# Designing a minibinder for a CheY response receiver

The target is a bacterial CheY response receiver associated with class 36H methyl-accepting chemotaxis proteins, and the binder is a 68-residue miniprotein built around two helices.

Target sequence: MNNKVMIIDDNEYIRESIEILFRAKRINVLTASGGEECLHHLEAGFRGVLLMDIMMPEMDGWDTIRQMVARGLYEGNTILMLTAMGEPDGRMEEIQKYVTDYLTKPFNPTALLEAVEYYHQLLVSGSTDVRQ

Starting binder sequence: SMEELRRLLRALAEEFRPLVREDLRASDDDDSDDEEIERIVDRAYRLFGQYLEEYLAEQEAIAAARRQ

A model of the two together, with the target as the first chain:
Amino acid sequence: MNNKVMIIDDNEYIRESIEILFRAKRINVLTASGGEECLHHLEAGFRGVLLMDIMMPEMDGWDTIRQMVARGLYEGNTILMLTAMGEPDGRMEEIQKYVTDYLTKPFNPTALLEAVEYYHQLLVSGSTDVRQ
Amino acid sequence: SMEELRRLLRALAEEFRPLVREDLRASDDDDSDDEEIERIVDRAYRLFGQYLEEYLAEQEAIAAARRQ
């Protein structure tokens, strides 16, 4: 089985701490420091649960989703946006439909692990078109 | 309040230690000894703690801007 989750966040502390947390659980994880690296992983074949930070320099989380859609990289992924409870971006209306859920930062490590497992299981089950 | 937020963040960081430690010790696919496990646990705690301190600083800045 390939990587199950990707965390996309420009903050090195959260990327490394989450990587350690997931590795300890034997959850395969990729990290991306921004939208360009995220797209690179998707082009290389990653599909799974994306923990997508909204606020990133250069290409923010919304811009990254737009690029995913434009490049045909959306299918097979589940997007969970990481938010600090900021105001809605005016650009959200067109791309909100691609976001499955929102997780408020700072998140509880246990709740994060549970969310990833839950949404990954849904993603795998949905690919077989079975709602068991 | 910022004091309540700081207490919450400390509690979240403290939860990180046993999560990582327990899972690493449950793994039997490497030769890590207890000292290496504790180094990894401490690193994860420090990294998550740094992230939380940056979050707190951002919230303090927002609160300060609203008091103008």

The site on the target includes a helical face with Y13, I14, E16, S17, I20, L21, A24 and K25, flanked by the loop residues N11 and R26. Beside it, target K105 through T110 run from a loop into another helix.

Nothing here has been tested at the bench: all structures and outcomes are model predictions. Each step makes one or more substitutions in the parent sequence, the best design up to that point, and is judged against it. Residues belong to the binder unless marked as the target's.

## Step 1: R43->W

On the second helix, R43 forms a salt bridge with target E16 and rests against target I20. What does tryptophan do here?

Prediction: The variant is far inferior by the score and is dropped. The model cannot place it on the target with confidence. Tryptophan cannot pair with an acidic side chain as arginine does, and its rigid ring may also fit poorly.

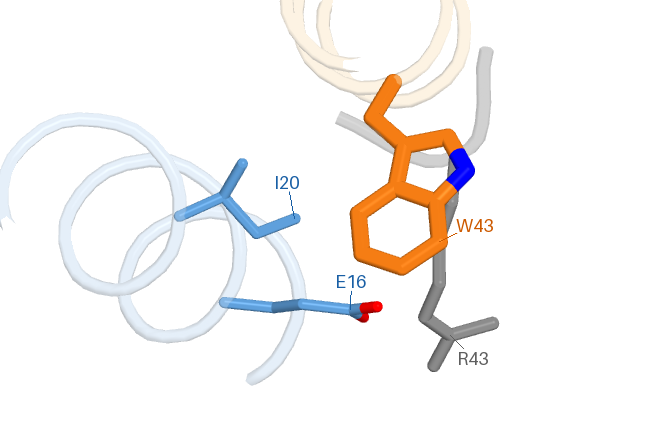
R43->W near target E16 and I20, with the old side chain gray, the new one orange and target residues blue. Throughout, dashed lines are the polar contacts of just the one model drawn; only those that persist from model to model count as bonds in the text.

## Step 2: E54->R

E54, farther along that helix, hydrogen-bonds to target N11 and lies against target Y13. How does reversing its charge play out?

Prediction: The substitution is predicted to be damaging, so E54 stays. No reliable complex emerges. Glutamate can accept a hydrogen bond from the asparagine amide, a role that arginine probably cannot take over.

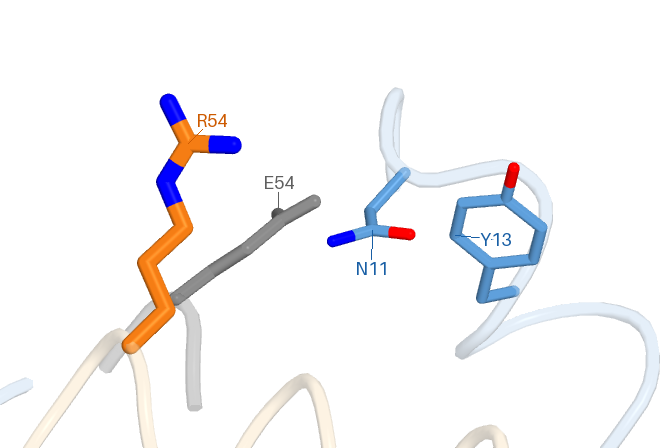
E54->R beside target N11 and Y13.

## Step 3: Q50->R and Y55->F

Both sit on the second helix, Q50 against target Y13 and Y55 against target K105 and P106. What follows from adding a charge to one and removing a hydroxyl from the other?

Prediction: This pair is superior by the score and enters the parent sequence. R50 still meets target Y13, while F55 keeps the old contacts and also reaches target M85. Arginine stacks well on aromatic rings and phenylalanine suits a methionine neighbor, so either could be responsible.

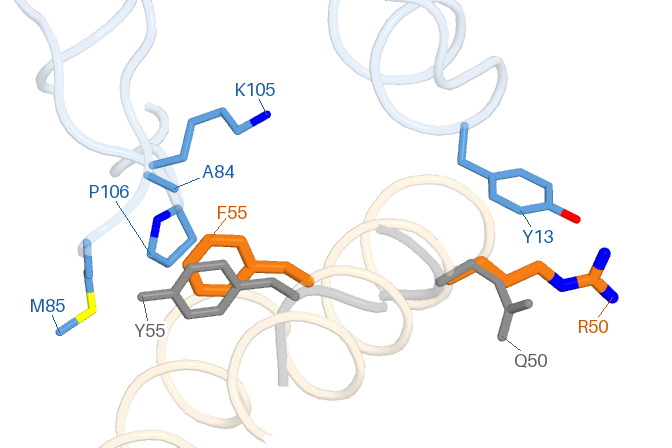
Y55->F and Q50->R with target Y13, M85, K105 and P106.

## Step 4: Y51->W

Y51, on the second helix, covers target Y13 and I14. How does a larger aromatic ring fare?

Prediction: It is predicted to be severely damaging, and tyrosine is kept. The binder's position becomes uncertain. The larger ring may disturb packing in this parent sequence, but there are no dependable contacts to confirm that.

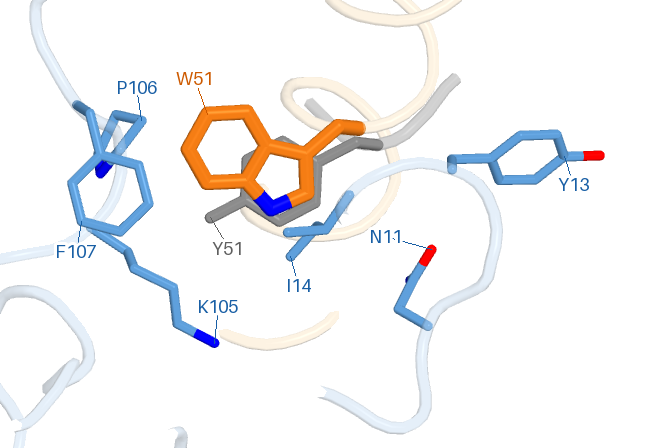
Y51->W among target Y13, I14, K105 and P106.

## Step 5: A44->G

The methyl group of A44, on the second helix, touches target I20. What happens without it?

Prediction: Glycine is predicted to be advantageous and is carried forward. G44 only grazes target S17 and I20. Glycine usually destabilizes a helix, but here it may let the two proteins settle closer together. The contacts alone do not explain the gain.

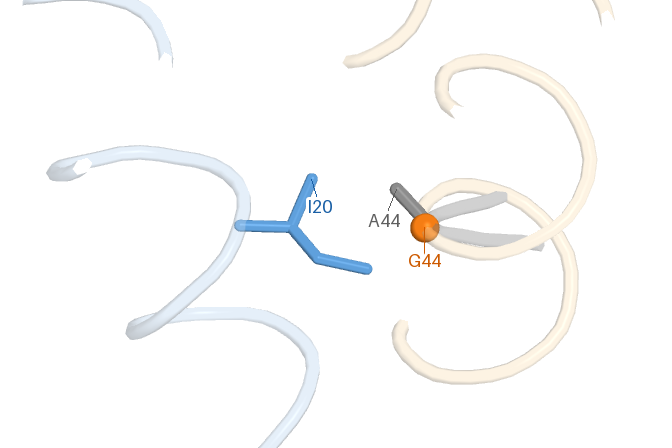
A44->G opposite target I20.

## Step 6: E15->T and D29->W

On the first helix, E15 hydrogen-bonds to target N108 and T110, while D29 in the loop forms a salt bridge with target R26. What comes of replacing both acids?

Prediction: The score marks this variant as far inferior, and it is set aside. T15 just brushes target P109, and W29 lies on target R26 without the charge pairing. Threonine is probably too short to make glutamate's bonds, though either substitution could account for the loss.

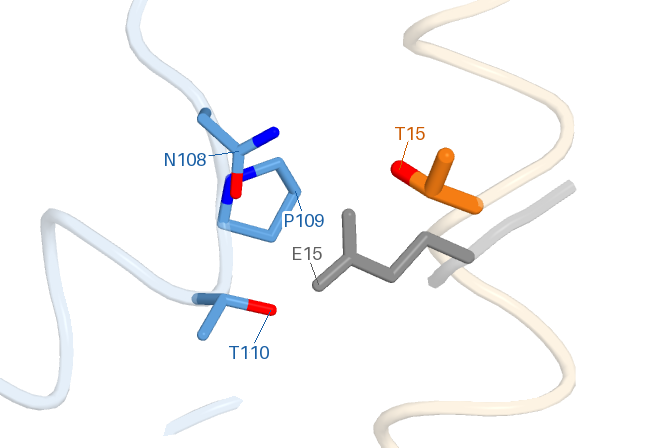
E15->T near target N108, P109 and T110.

## Step 7: L12->V and I40->M

L12, on the first helix, sits against target P106 and N108, and I40, on the second, scarcely reaches target I20. How does this exchange of nonpolar side chains turn out?

Prediction: Together they are predicted to be highly damaging, and neither is kept. V12 holds on to target N108 but loses target P106, while M40 makes fuller contact with target I20. That added contact does not translate into a better design, and this step cannot apportion the blame.

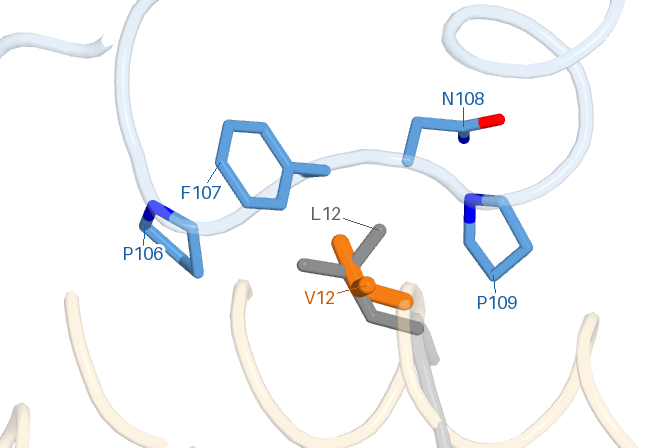
L12->V alongside target P106, F107, N108 and P109.

## Step 8: E15->Q and G44->F

E15 bonds to target N108 and T110, and G44 lies lightly against target S17 and I20. What do a neutral amide and a bulky ring do in their places?

Prediction: The result is much inferior by the score, leaving the parent sequence unchanged. Q15 bonds only to target T110, and F44 presses on target S17. Elsewhere, L9 and L12 leave target P106, L12 trades target N108 for P109, F16 reaches target A24, and D23 pairs with target R26. The ring may be pushing the binder into a shifted position, although its effect is not isolated.

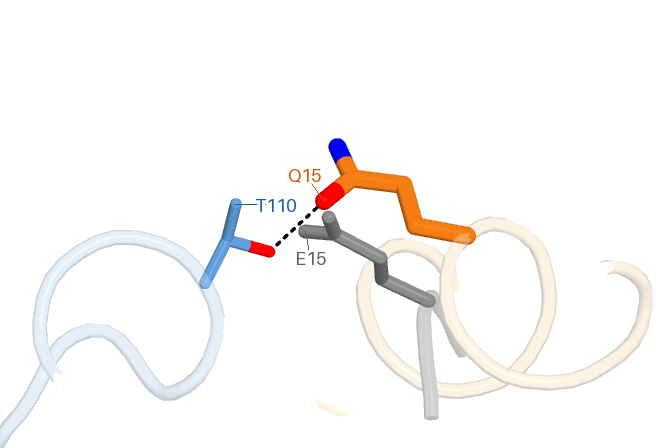
E15->Q near target T110, with the old binder laid onto the new pose.

## Step 9: L47->Y

From the second helix, L47 nestles among target Y13, E16 and S17. What is the effect of tyrosine there?

Prediction: Tyrosine is predicted to be very damaging and is rejected. The model finds no trustworthy binding arrangement. Leucine plausibly fits a space that a longer, rigid ring would overfill.

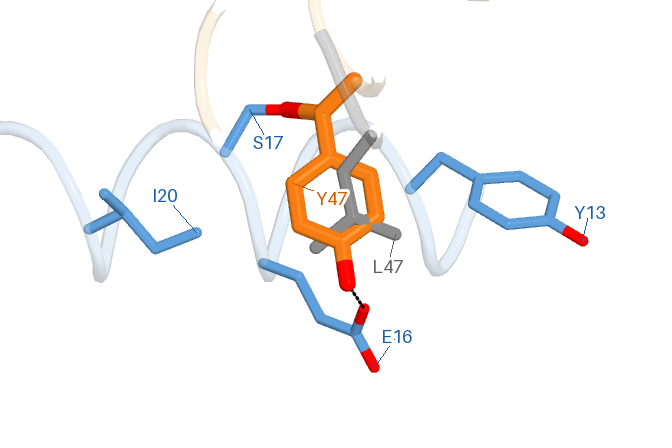
L47->Y facing target Y13, E16, S17 and I20.

## Step 10: D23->L

Late in the first helix, D23 touches target A24 and K25 and forms a salt bridge with that lysine. How does a nonpolar side chain compare?

Prediction: Leucine proves superior by the score and joins the parent sequence. L23 touches the same residues without the salt bridge, while L19 loses contact with target L113 and Y51 with target P106. Leucine favors a helix more than aspartate does and can cover both alanine and the hydrocarbon stem of lysine, which may outweigh the lost charge pair.

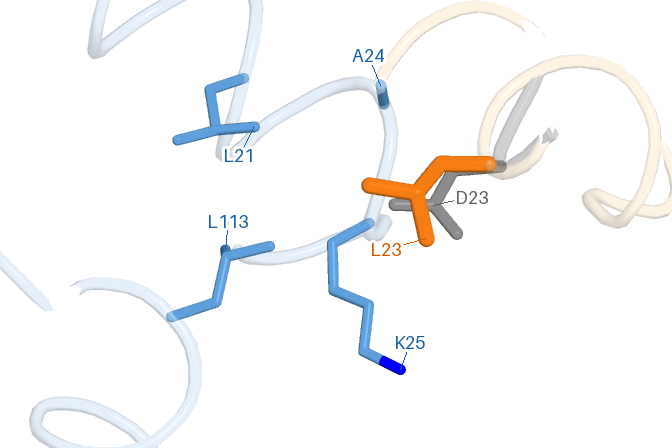
D23->L with target L21, A24, K25 and L113.

## Step 11: S27->N

S27, in the loop, makes only glancing contact with target R26. What does asparagine change?

Prediction: The substitution is predicted to be tolerated, with no real gain, so it is not adopted. N27 lies against target R26 and makes a hydrogen bond to it involving the backbone. At this edge of the site, such a bond may do little more than replace one to water.

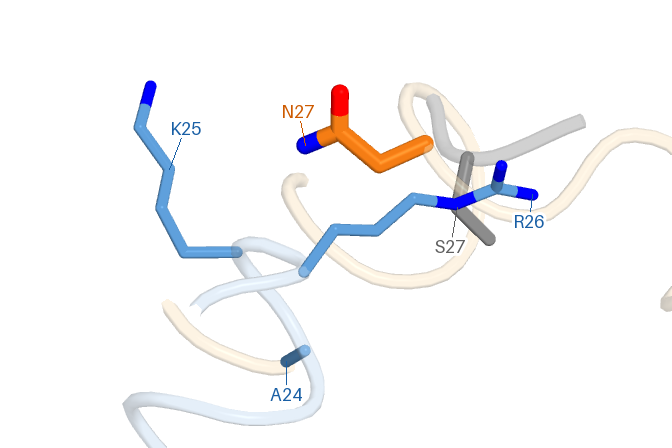
S27->N next to target A24, K25 and R26.

## Step 12: D28->S, D29->E and L52->Y

The loop residues D28 and D29 skim target R26, and L52 on the second helix skims target P106. What happens when all three change?

Prediction: By the score, the combination is far inferior and is discarded. Its placement on the target is unreliable. A less acidic loop or crowding by Y52 could be the cause, but the effects cannot be separated.

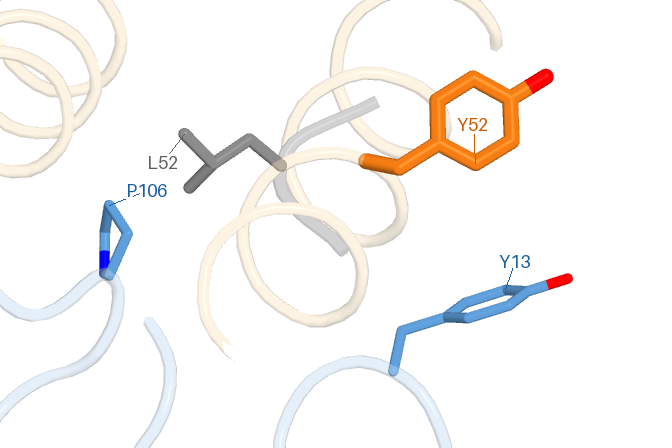
L52->Y near target Y13 and P106, with the variant laid onto the earlier design's pose.

## Step 13: F16->Y, L19->A and F48->M

On the first helix, F16 and L19 both contact target L21 and P109, and F16 also meets target S17. From the second, F48 touches target I14, S17 and P109. How does this reworked cluster perform?

Prediction: The set is predicted to be severely damaging and goes no further. No convincing complex forms in the model. Adding a hydroxyl, shortening a leucine and removing a ring could each spoil this largely nonpolar patch.

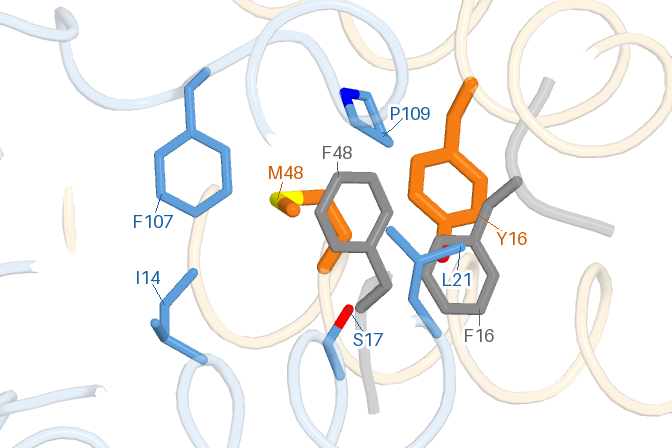
F48->M and F16->Y around target I14, S17, L21 and P109.

## Step 14: D28->F

D28 is in faint contact with target R26. What does an aromatic ring do at this loop position?

Prediction: This variant ranks as far inferior by the score, and D28 remains. The model cannot settle on how it binds. The faint original contact does not explain so large a loss, which might involve the shape of the loop in this parent sequence.

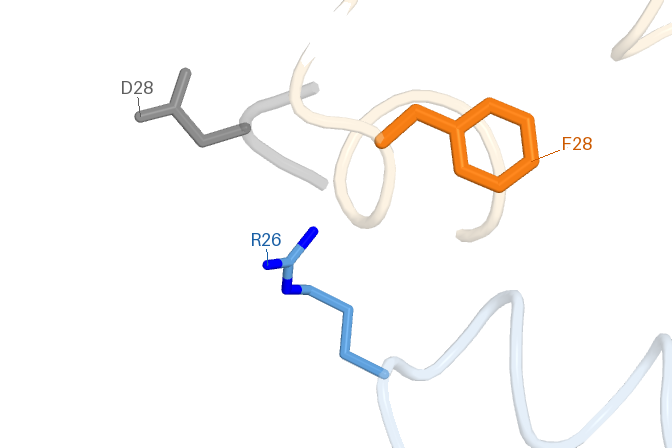
D28->F near target R26, with the variant laid onto the earlier design's pose.

## Step 15: L12->V

L12 still rests on target P106 and N108. How does valine fare on its own?

Prediction: Valine is predicted to be tolerated, ranking about level with leucine, which stays. V12 lightly touches target F107, N108 and P109, while F16 loses target L21 and R43 loses target I20. This points to I40->M, or the pairing, as the trouble in step 7, although the parent sequence has since gained L23.

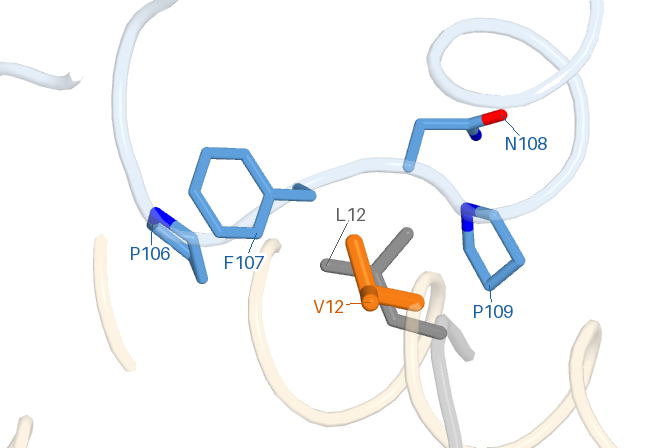
L12->V by target P106, F107, N108 and P109.

## Step 16: P18->D, R25->Y and S27->N

P18 and R25, on the first helix, have no lasting contact with the target, and S27 grazes target R26. What do these substitutions do together?

Prediction: They are predicted to be advantageous, and all three enter the parent sequence. D18 and Y25 make no stable target contacts, and N27 rests on target R26. E15 gains contact with target P109 as F48 loses it. Since S27->N alone was neutral, the gain probably needs at least one of the others, perhaps because removing proline steadies the helix.

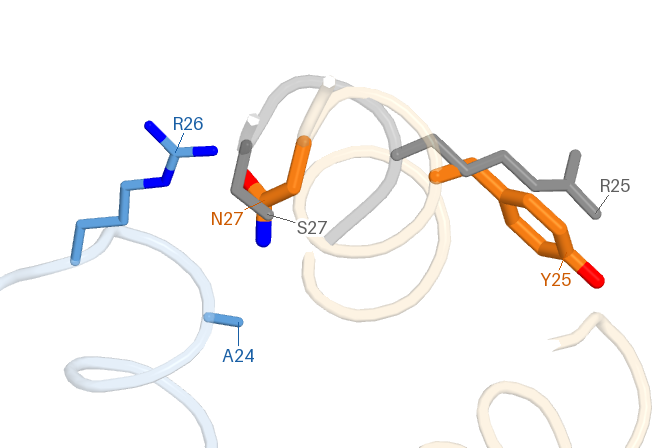
S27->N and R25->Y with target A24 and R26.

## Step 17: D31->E

D31, in the loop, has no persistent partner on the target. What does a longer acidic side chain do?

Prediction: The two designs are about equal by the score, so D31 is retained. E31 also stays clear of the target, and keeping the same charge away from the interface probably changes little.

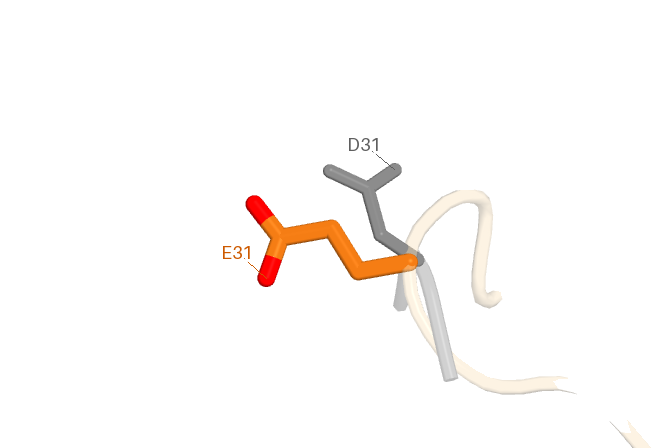
D31->E, with no target residue close enough to be drawn.

## Step 18: Y51->F, E54->R and F55->G

Along the second helix, Y51 touches target Y13, I14 and P106, E54 bonds to target N11 and touches target Y13, and F55 covers target K105 and P106. What follows from changing them together?

Prediction: The trio is predicted to be highly damaging and is not kept. F51 contacts target I14 and K105, R54 only brushes target N11, and G55 makes no lasting contact. E54->R was already damaging alone, and stripping away the ring at 55 probably adds to the cost.

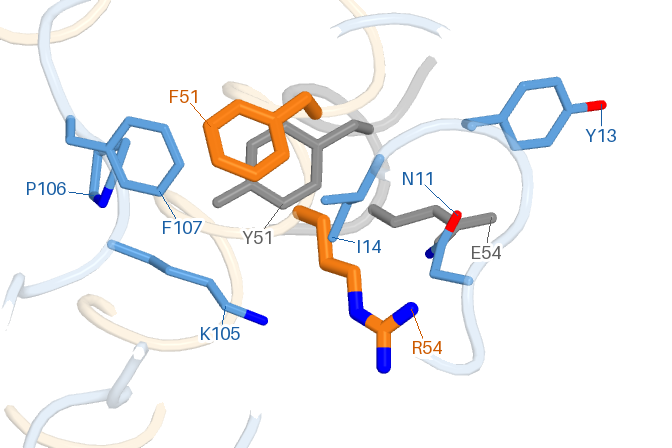
Y51->F and E54->R amid target N11, Y13, I14, K105 and P106.

## Step 19: D28->F and Y51->W

D28 skims target R26, and Y51 lies over target Y13, I14 and P106. How do these two aromatic substitutions behave as a pair?

Prediction: The pair is predicted to be tolerated but brings no clear gain, so the parent sequence stands. F28 contacts target A24 and R26, and W51 contacts target I14, K105, P106 and F107. Each was very damaging alone in an earlier parent sequence. The substitutions adopted since then, or the pairing itself, may accommodate them, but the contacts do not say which.

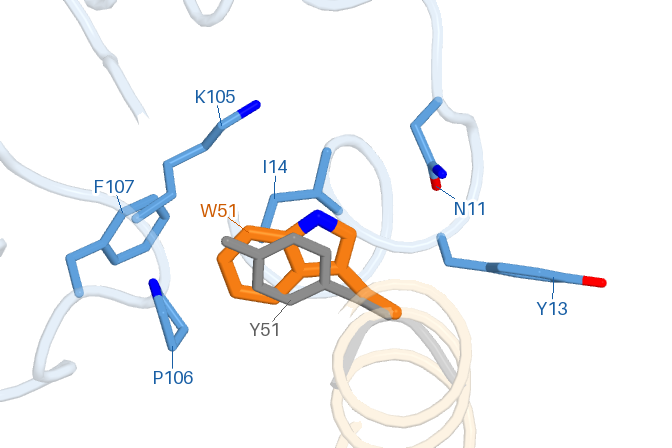
Y51->W surrounded by target Y13, I14, K105, P106 and F107.

## The resulting design

The best design comes from step 16 and carries P18->D, D23->L, R25->Y, S27->N, A44->G, Q50->R and Y55->F. It is far superior to the starting binder by the score, and its interface is predicted with confidence.

Final binder sequence: SMEELRRLLRALAEEFRDLVRELLYANDDDDSDDEEIERIVDRGYRLFGRYLEEFLAEQEAIAAARRQ

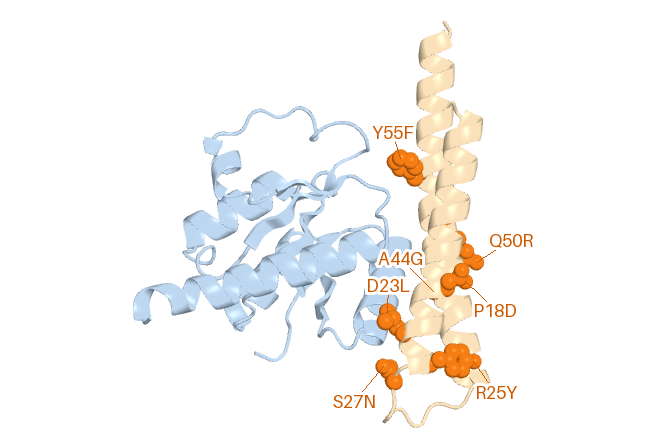
The whole final complex, with the target pale blue, the binder pale orange and side chains that differ from the start as orange spheres.

## What does this target want from a binder?

The predictions favor a broad nonpolar surface. F16, L19, V20, L47 and F48 cover the region around target I14, S17, I20, L21 and P109, while L9, L12, Y51, L52 and F55 gather around target P106. Single substitutions support leucine at 47, leucine over aspartate at 23 beside target A24 and K25, and glycine over alanine at 44 opposite target I20. Position 12 accepts leucine or valine. Aromatic rings at 51 and 55 appear suitable, though tryptophan at 51 depends on the rest of the sequence.

Around that surface, the predictions favor arginine at 43 to pair with target E16 and glutamate at 54 to bond with target N11. E15, bonded to target N108 and T110, also looks worth keeping, although it was only changed alongside other residues. The final model adds R50 against target Y13 and a salt bridge from D29 to target R26.

The predictions argue against the bulky rings tried at 43 and 47, and probably 44, against charge reversal at 54, and against reworking 16, 19 and 48 together. They also caution against trusting an added contact to bring a gain, or a substitution to behave alike in every parent sequence.